# Side-chain swaps in a nanobody designed against glutaredoxin

Target, glutaredoxin: MENSQLRAKIYGIPEDVYRCAGCAAVKEIFDEFKIPYEFIDVIYMAGDVQYNYKAIEEAAKASGVFPSKRVNYPVVILGGVYYPNLRTIKERLGELGYDIDSLD

Starting nanobody, numbered sequentially along the chain: EVQLVESGGGVVQPGGSLRLSCAASGFSVSIAALYWYRQAAGIERELIAAITVLGGTTYVDSVKGRFTISRDNSENTMYLQMNSLRAEDTGLYYCATFILERGGSIEKYWGQGTLVTVSS

Predicted complex (target, then binder):
């Protein structure tokens, strides 16, 4: 039940604006395991470049740095819980029964 | 330190051509989308061309078919080839990018601009 309803949220930078390697790596893992996720752009192009300030504030709060807006992207929320890096994301997925050894 | 330095501007007659360069330092041009903007006197700076990390290009209608943006990763330089220049192309041309800084902030960087004057 929990695994079948597991979902994630990623605050990150769209790949066509800036090569965010961490954003790409997390998306690849969630795609491999068929974990649905929402990718929230913190920056985007609409004529000129735009900052999604609401998303930046949400990412800052979720990662525990608020009121600072100096956020290390991506900010990943898996099953409602923030994980600070790829290693901890993989560890959590392994705890949930995903075959993390198949990833590399 | 991230820096962008434009060059190649000058005075040209209508119908002429110029090639602008944007030399980058402090980051690789391969990791960030790169942009050309222009600013005519008394007008807001406008985006005119972009090249994405994956090599896709976009242009505003007023320059499409006349201007070509490109990137040379080995020279760490972006270019804007401007052909069939018109008087309305006169202005200060800037390159720009966005960099994810250490410590997580997303910062916009601009060059100093290079002046293009199209006059008869």
């Amino acid at each position: 039940m929990e695994n079948s309803q597991l979902r994630a949220k990623i605050y990150g930078i769209p790949e066509d604006v800036y090569r965010c390697a961490g954003c790409a790596a997390v998306k690849e893992i969630f795609d491999e395991f068929k974990i649905p996720y929402e990718f929230i752009d913190v920056i985007y192009m609409a004529g000129d470049v735009q900052y999604n300030y609401k998303a930046i504030e949400e990412a800052a709060k979720a990662s525990g740095v608020f009121p600072s807006k100096r956020v290390n992207y991506p900010v990943v929320i898996l099953g409602g819980v923030y994980y600070p890096n790829l290693r901890t994301i993989k560890e959590r997925l392994g705890e949930l029964g995903y075959d993390i050894d198949s990833l590399d | 330190e991230v820096q962008l330095v434009e060059s190649g501007g000058g005075v040209v007659q209508p119908g002429g051509s110029l090639r602008l360069s944007c030399a980058a330092s402090g980051f690789s041009v391969s990791i960030a989308a790169l942009y050309w903007y222009r600013q005519a006197a008394g007008i807001e700076r406008e985006l005119i061309a972009a090249i994405t990390v994956l090599g896709g290009t976009t242009y505003v209608d007023s320059v499409k078919g006349r201007f070509t943006i490109s990137r040379d990763n080995s020279e760490n330089t972006m270019y804007l080839q401007m052909n069939s220049l018109r008087a309305e192309d006169t202005g200060l041309y800037y390159c720009a990018t966005f960099i994810l800084e250490r410590g997580g902030s997303i910062e916009k960087y601009w060059g100093q601009g290079t002046l293009v004057t199209v006059s008869s």

All structures and binding effects described here are computed predictions and should not be taken as measurements.

## CDR2 and the start of CDR3

The first mutant, Val53Leu/Phe98Met, alters a CDR2 valine lying against target Asp16 and Tyr18 and a CDR3 phenylalanine resting on target Val49. Under these swaps, predicted affinity goes down, and the starting design remains the reference, meaning the best design so far. The complex cannot be modelled reliably, so the contacts offer no explanation.

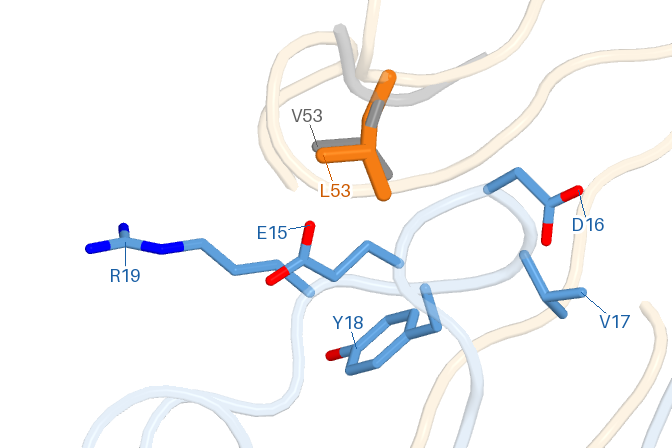
Val53Leu near target Glu15 to Arg19, with the old side chain in gray, the new one in orange and target residues in blue. Dashes in these pictures mark polar contacts in a single prediction; the text follows the consensus of the predictions, so the two can differ.

Leu54Tyr/Leu100Gln replaces a CDR2 leucine with no lasting contact and a CDR3 leucine touching target Ile13 and Tyr18. This mutant is predicted to perform better than the reference and replaces it. Binder Tyr54 meets target Glu15 and Asp16, hydrogen bonding to the former. Binder Gln100 keeps the leucine's partners and hydrogen bonds to the backbone of target Tyr73. Either new polar group may help, although binder Lys108 loses its salt bridge to target Asp48.

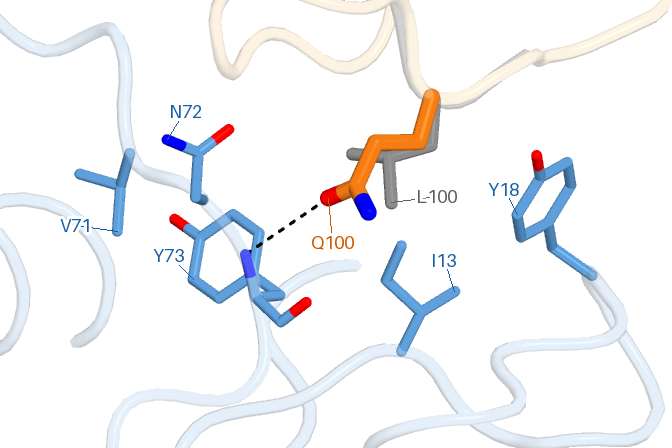
Leu100Gln among target Ile13, Tyr18 and Tyr73.

## Contacts across the binding loops

Ile106Val shortens a CDR3 residue that touches target Ile13, Tyr51 and Tyr73 and whose backbone hydrogen bonds to that Tyr51. With this swap present, the binder's hold is expected to loosen greatly. Of those partners, valine retains only Ile13, and the backbone bond between binder Gly104 and target Val71 also disappears. Valine is probably too small for this hydrophobic patch.

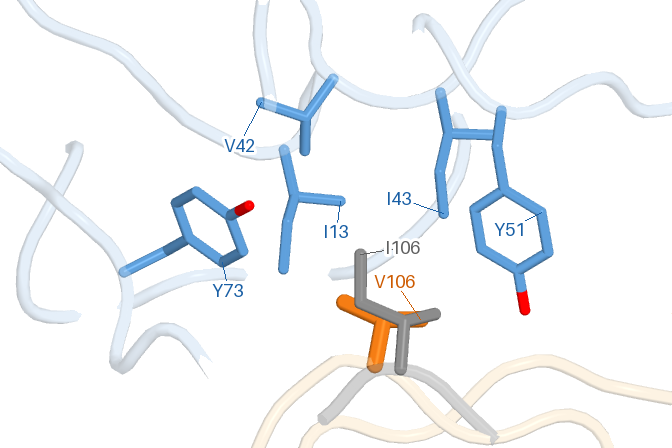
Ile106Val beside target Ile13, Ile43, Tyr51 and Tyr73.

Val53Ala/Tyr54Gly trims CDR2, where the valine spans target Asp16 to Arg19 and shares a backbone hydrogen bond with Asp16, while the tyrosine engages target Glu15 and Asp16. Adding these swaps should make modelled binding much weaker. No dependable binding arrangement emerges. Lost side-chain surface and a more flexible loop are plausible causes, but the two swaps cannot be separated.

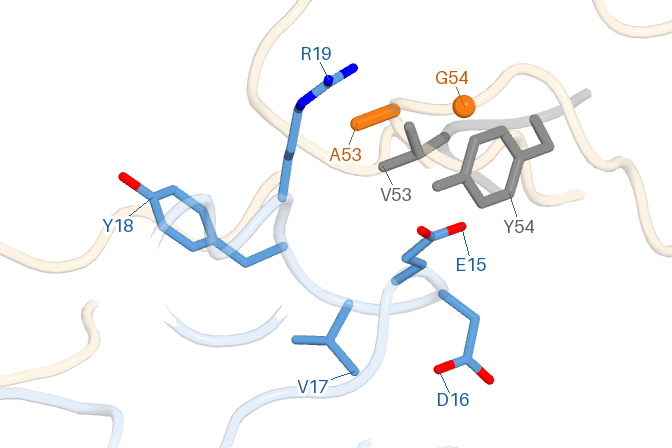
Val53Ala/Tyr54Gly alongside target Glu15 to Arg19.

Ser105Thr/Ile106Pro changes the CDR3 serine that hydrogen bonds to target Arg70 and the isoleucine on target Ile13, Tyr51 and Tyr73. For the modelled complex, this is an affinity-reducing change. The threonine lies against target Ile43 and Tyr51, and the proline against target Ile13 and Tyr18. Binder Leu47 leaves target Met45 and Asp48, although the Lys108 salt bridge returns. Proline's constrained backbone may be redirecting the loop.

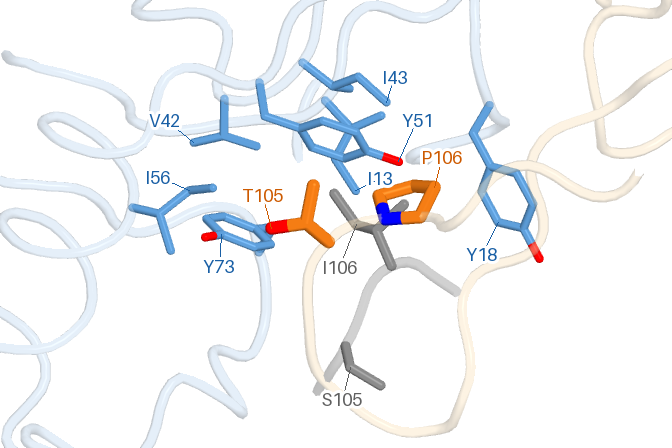
Ser105Thr/Ile106Pro near target Ile13, Tyr18, Ile43 and Tyr51.

Val53Trp/Gly104Gln enlarges the valine on target Asp16 to Arg19 and a CDR3 glycine whose backbone bonds to target Val71 and Asn72. Under this pair, computed affinity moves downward. The tryptophan bonds to the backbone of target Glu15 but loses Asp16, and binder Tyr54 gives up its own hydrogen bond to Glu15. The glutamine only grazes target Arg70 and Val71. Crowding in CDR2 and lost backbone bonds in CDR3 could each contribute.

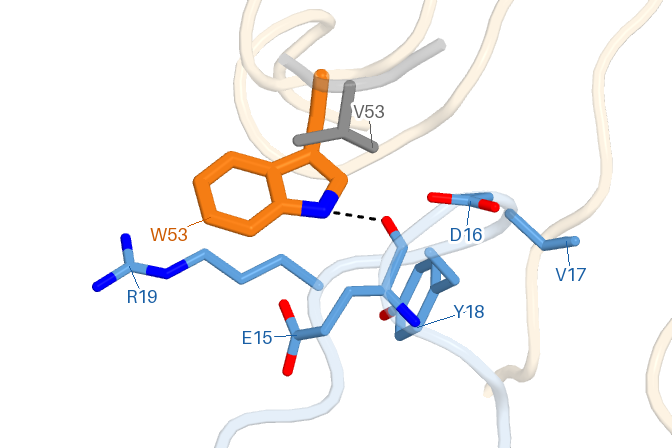
Val53Trp beside target Glu15 to Arg19.

Ala32Val/Tyr35Asp alters CDR1, where the alanine skims target Val17 and Tyr18 and the tyrosine covers target Met45 and Val49. Predicted affinity for the target goes down sharply, and the binder's placement becomes uncertain. Putting a carboxylate by nonpolar residues and acidic target Asp48 is a likely liability, though the valine may share the blame.

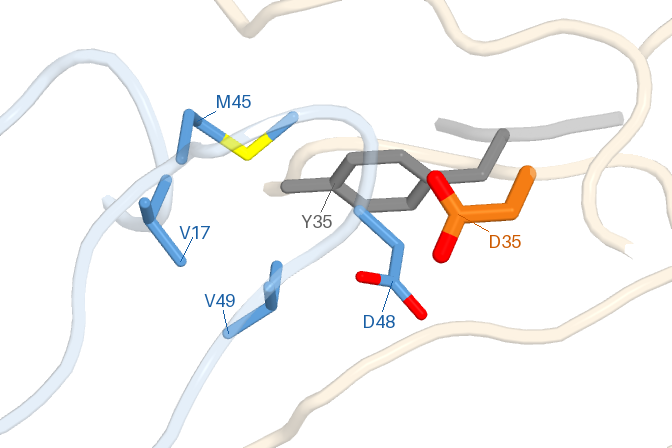
Tyr35Asp near target Met45, Asp48 and Val49.

Ile31Phe/Tyr54Ala replaces the CDR1 isoleucine, which touches target Tyr18 and pairs with the backbone of Arg19, and the tyrosine on target Glu15 and Asp16. Against the target, this mutant is predicted to perform far worse than the reference. It yields no trustworthy structure. A bulky ring might disturb the CDR1 backbone pairing, while alanine cannot supply the tyrosine's hydrogen bond.

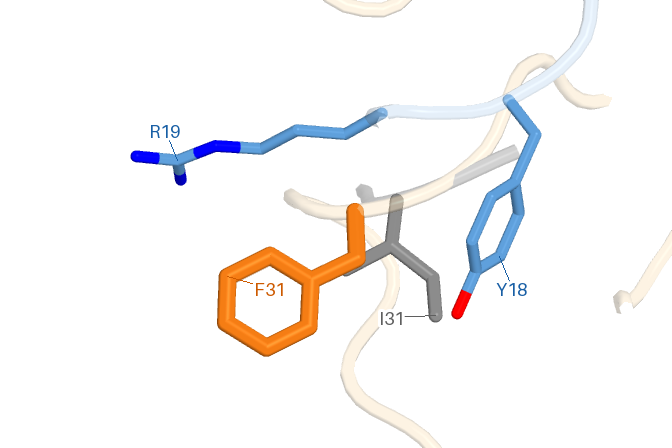
Ile31Phe next to target Tyr18 and Arg19.

## The CDR3 tip and the target's Arg70 loop

Gly104Arg, still made on the Leu54Tyr/Leu100Gln reference, replaces the glycine whose backbone bonds to target Val71 and Asn72. With arginine present, the binder's hold is expected to tighten greatly, and this mutant becomes the reference. The arginine sits near the like charge of target Arg70, which does not explain the gain. The benefit may be indirect: binder Ser105 gains a hydrogen bond to the backbone of target Val71, and binder Gln100 gains contact with target Asn72 and a backbone bond to target Tyr18. Binder Ile106 meanwhile leaves target Tyr51.

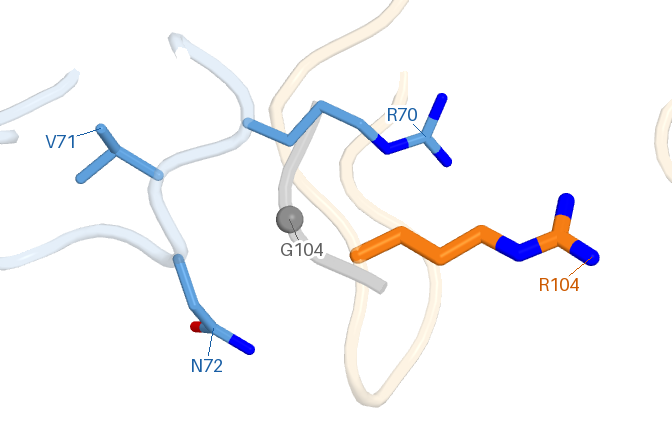
Gly104Arg beside target Arg70, Val71 and Asn72.

Arg104Thr/Ser105Ile removes that arginine near target Arg70, along with the serine lying against target Arg70 and Val71. Adding these swaps should make predicted binding much weaker. The threonine touches target Arg70, but the isoleucine only brushes the loop, and binder Gln100 and Ile106 lose target Asn72 and Tyr18, respectively. Poorer seating of CDR3 seems to outweigh any relief of charge repulsion.

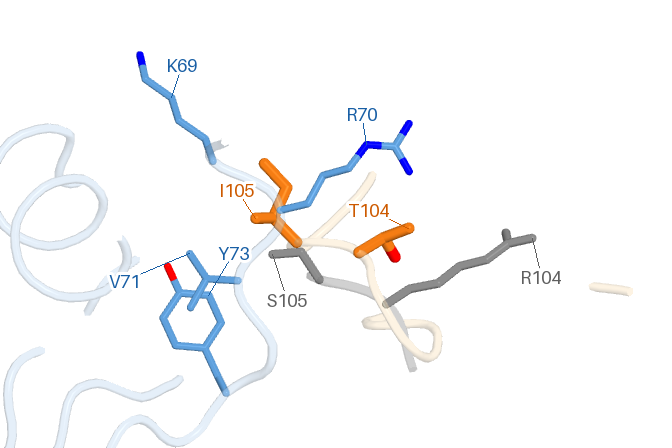
Arg104Thr/Ser105Ile near target Lys69, Arg70, Val71 and Tyr73.

Ile106Leu moves the branch point of a side chain now touching target Ile13 and Tyr18. In the computed complex, this is an affinity-reducing change. Leucine keeps target Ile13 and exchanges Tyr18 for Ile43. Binder Ser105 loses its bond to target Val71, and binder Gln100 leaves target Asn72, suggesting that the new shape unsettles its neighbours in this version of the loop.

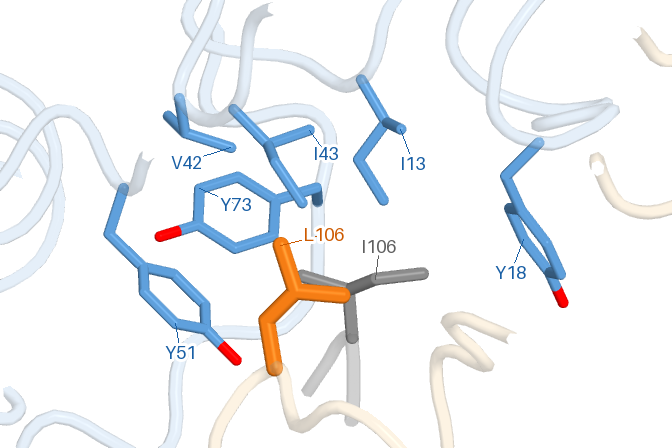
Ile106Leu among target Ile13, Tyr18, Ile43 and Tyr51.

Gly56Arg/Ile106Leu combines the same swap at target Ile13 and Tyr18 with one at a CDR2 glycine lacking a stable partner. Under this combination, predicted affinity moves downward. The arginine forms a salt bridge with target Asp16, while the leucine touches target Ile13 and Tyr73 and pairs with the backbone of Val71. Binder Ser105 again loses its bond to that valine, and the salt bridge apparently cannot compensate for the leucine.

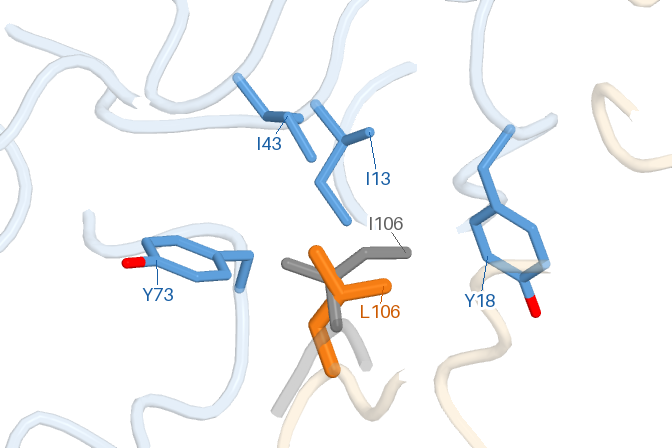
Ile106Leu near target Ile13, Tyr18, Ile43 and Tyr73.

## CDR1 and CDR3 around target Ile13, Val17 and Tyr18

Ala33Asn/Gln100Leu changes a CDR1 alanine that rests on target Val17 and pairs with its backbone, plus the glutamine contacting target Ile13, Tyr18, Asn72 and Tyr73. Under these swaps, computed affinity falls steeply, and no well-defined complex results. Asparagine may crowd the close backbone pairing, and leucine cannot make the glutamine's side-chain hydrogen bond.

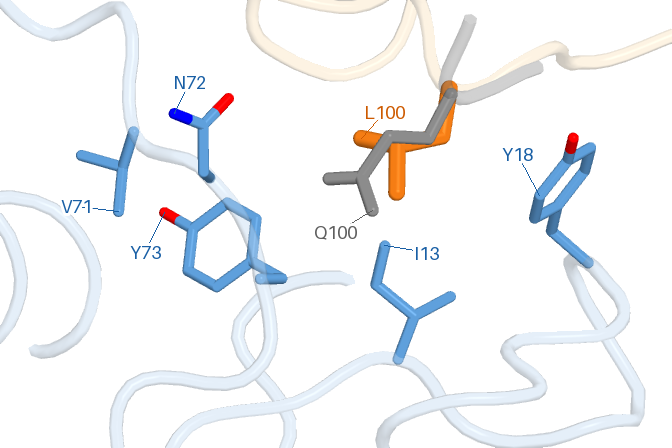
Gln100Leu among target Ile13, Tyr18, Asn72 and Tyr73.

Ala33Phe/Gly103Ala alters the same alanine on target Val17 and a CDR3 glycine in marginal contact with target Asn72. The mutant is predicted to perform far worse than the reference, again without a reliable placement. Both mutants that enlarge binder position 33 fare badly, which suggests limited room, although neither isolates that position.

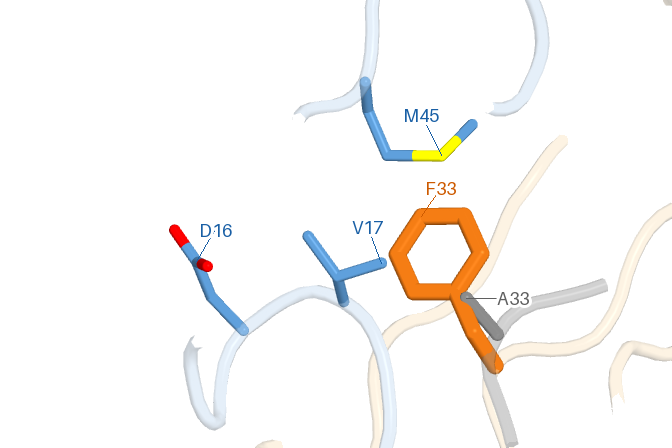
Ala33Phe beside target Asp16, Val17 and Met45.

Ser105Gly/Ile106Leu replaces the serine on target Arg70 and Val71 and the isoleucine on target Ile13 and Tyr18. Provided both swaps are present, the modelled hold tightens, and the pair is carried forward. The glycine makes only light contact, the leucine meets target Ile13 and Ile43, and the backbone of binder Gly103 gains a hydrogen bond to target Asn72. Because Ile106Leu alone is unfavorable on the same reference, the glycine makes the difference, perhaps by letting the loop bend to accommodate leucine.

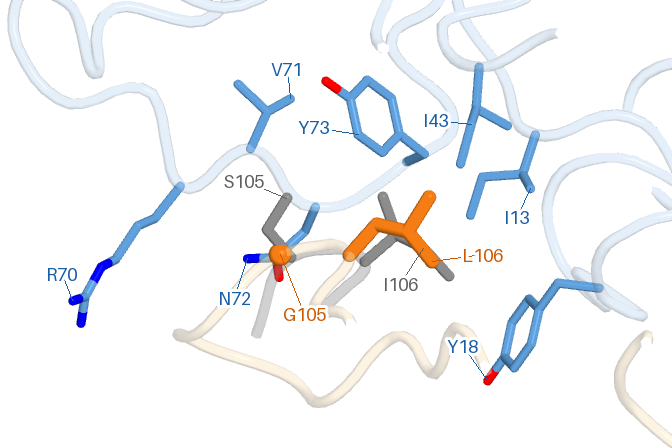
Ser105Gly/Ile106Leu near target Ile13, Ile43 and Arg70 to Tyr73.

Ser28Thr/Gln100Tyr changes a CDR1 serine with no persistent contact and the glutamine among target Ile13, Tyr18, Asn72 and Tyr73. Adding these swaps should make predicted binding tighter, and the mutant becomes the reference. The threonine still has no steady partner, while the tyrosine preserves the glutamine's contacts and hydrogen bonds. Target Tyr51 gains packing from binder Leu106 and a hydrogen bond from the backbone of binder Lys108. The aromatic ring may fill the site better, though neither swap is tested alone.

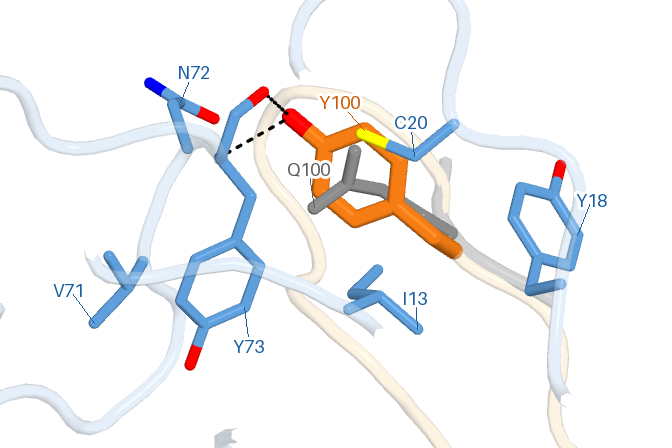
Gln100Tyr among target Ile13, Tyr18, Asn72 and Tyr73.

## The whole interface

The best design carries Ser28Thr/Leu54Tyr/Leu100Tyr/Gly104Arg/Ser105Gly/Ile106Leu. It is predicted to bind far better than the start, with a confidently modelled interface.

Its sequence: EVQLVESGGGVVQPGGSLRLSCAASGFTVSIAALYWYRQAAGIERELIAAITVYGGTTYVDSVKGRFTISRDNSENTMYLQMNSLRAEDTGLYYCATFIYERGRGLEKYWGQGTLVTVSS

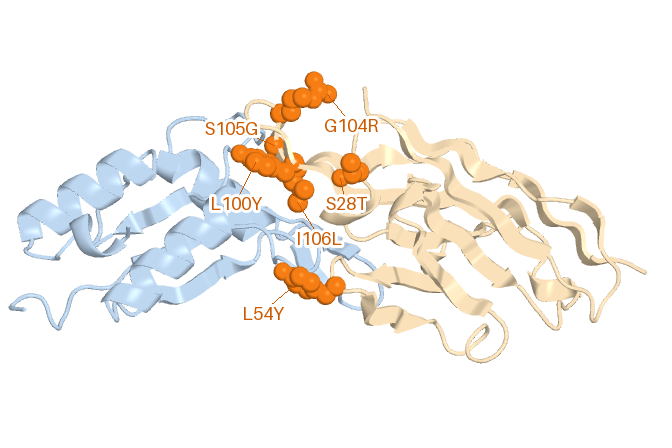
The final complex, with the target in pale blue, the binder in pale orange and side chains that differ from the start as orange spheres.

The predictions favor a binder that follows the target's Glu15 to Arg19 loop closely. Binder Ile31, Ala33 and Val53 pair with its backbone and carry small or branched nonpolar side chains, while Tyr54 adds a ring and a hydrogen bond. Binder Tyr35, Tyr37, Leu47 and Phe98 cover the target's Ile43 to Tyr51 stretch with aromatic and hydrophobic surface.

In CDR3, they favor a residue at 100 that both packs and hydrogen bonds, such as tyrosine or glutamine, with Ile99 alongside on target Tyr18. They also favor arginine at 104, despite the nearby positive charge, and a substantial aliphatic side chain at 106 against target Ile13: isoleucine after Ser105 or, better, leucine after Gly105.

They disfavor valine at 106, and leucine there while Ser105 remains. On the less direct evidence of paired swaps, they also disfavor enlarging binder positions 31, 33 or 53, stripping side chains from 53 and 54, and placing aspartate at 35, isoleucine at 105 or proline at 106.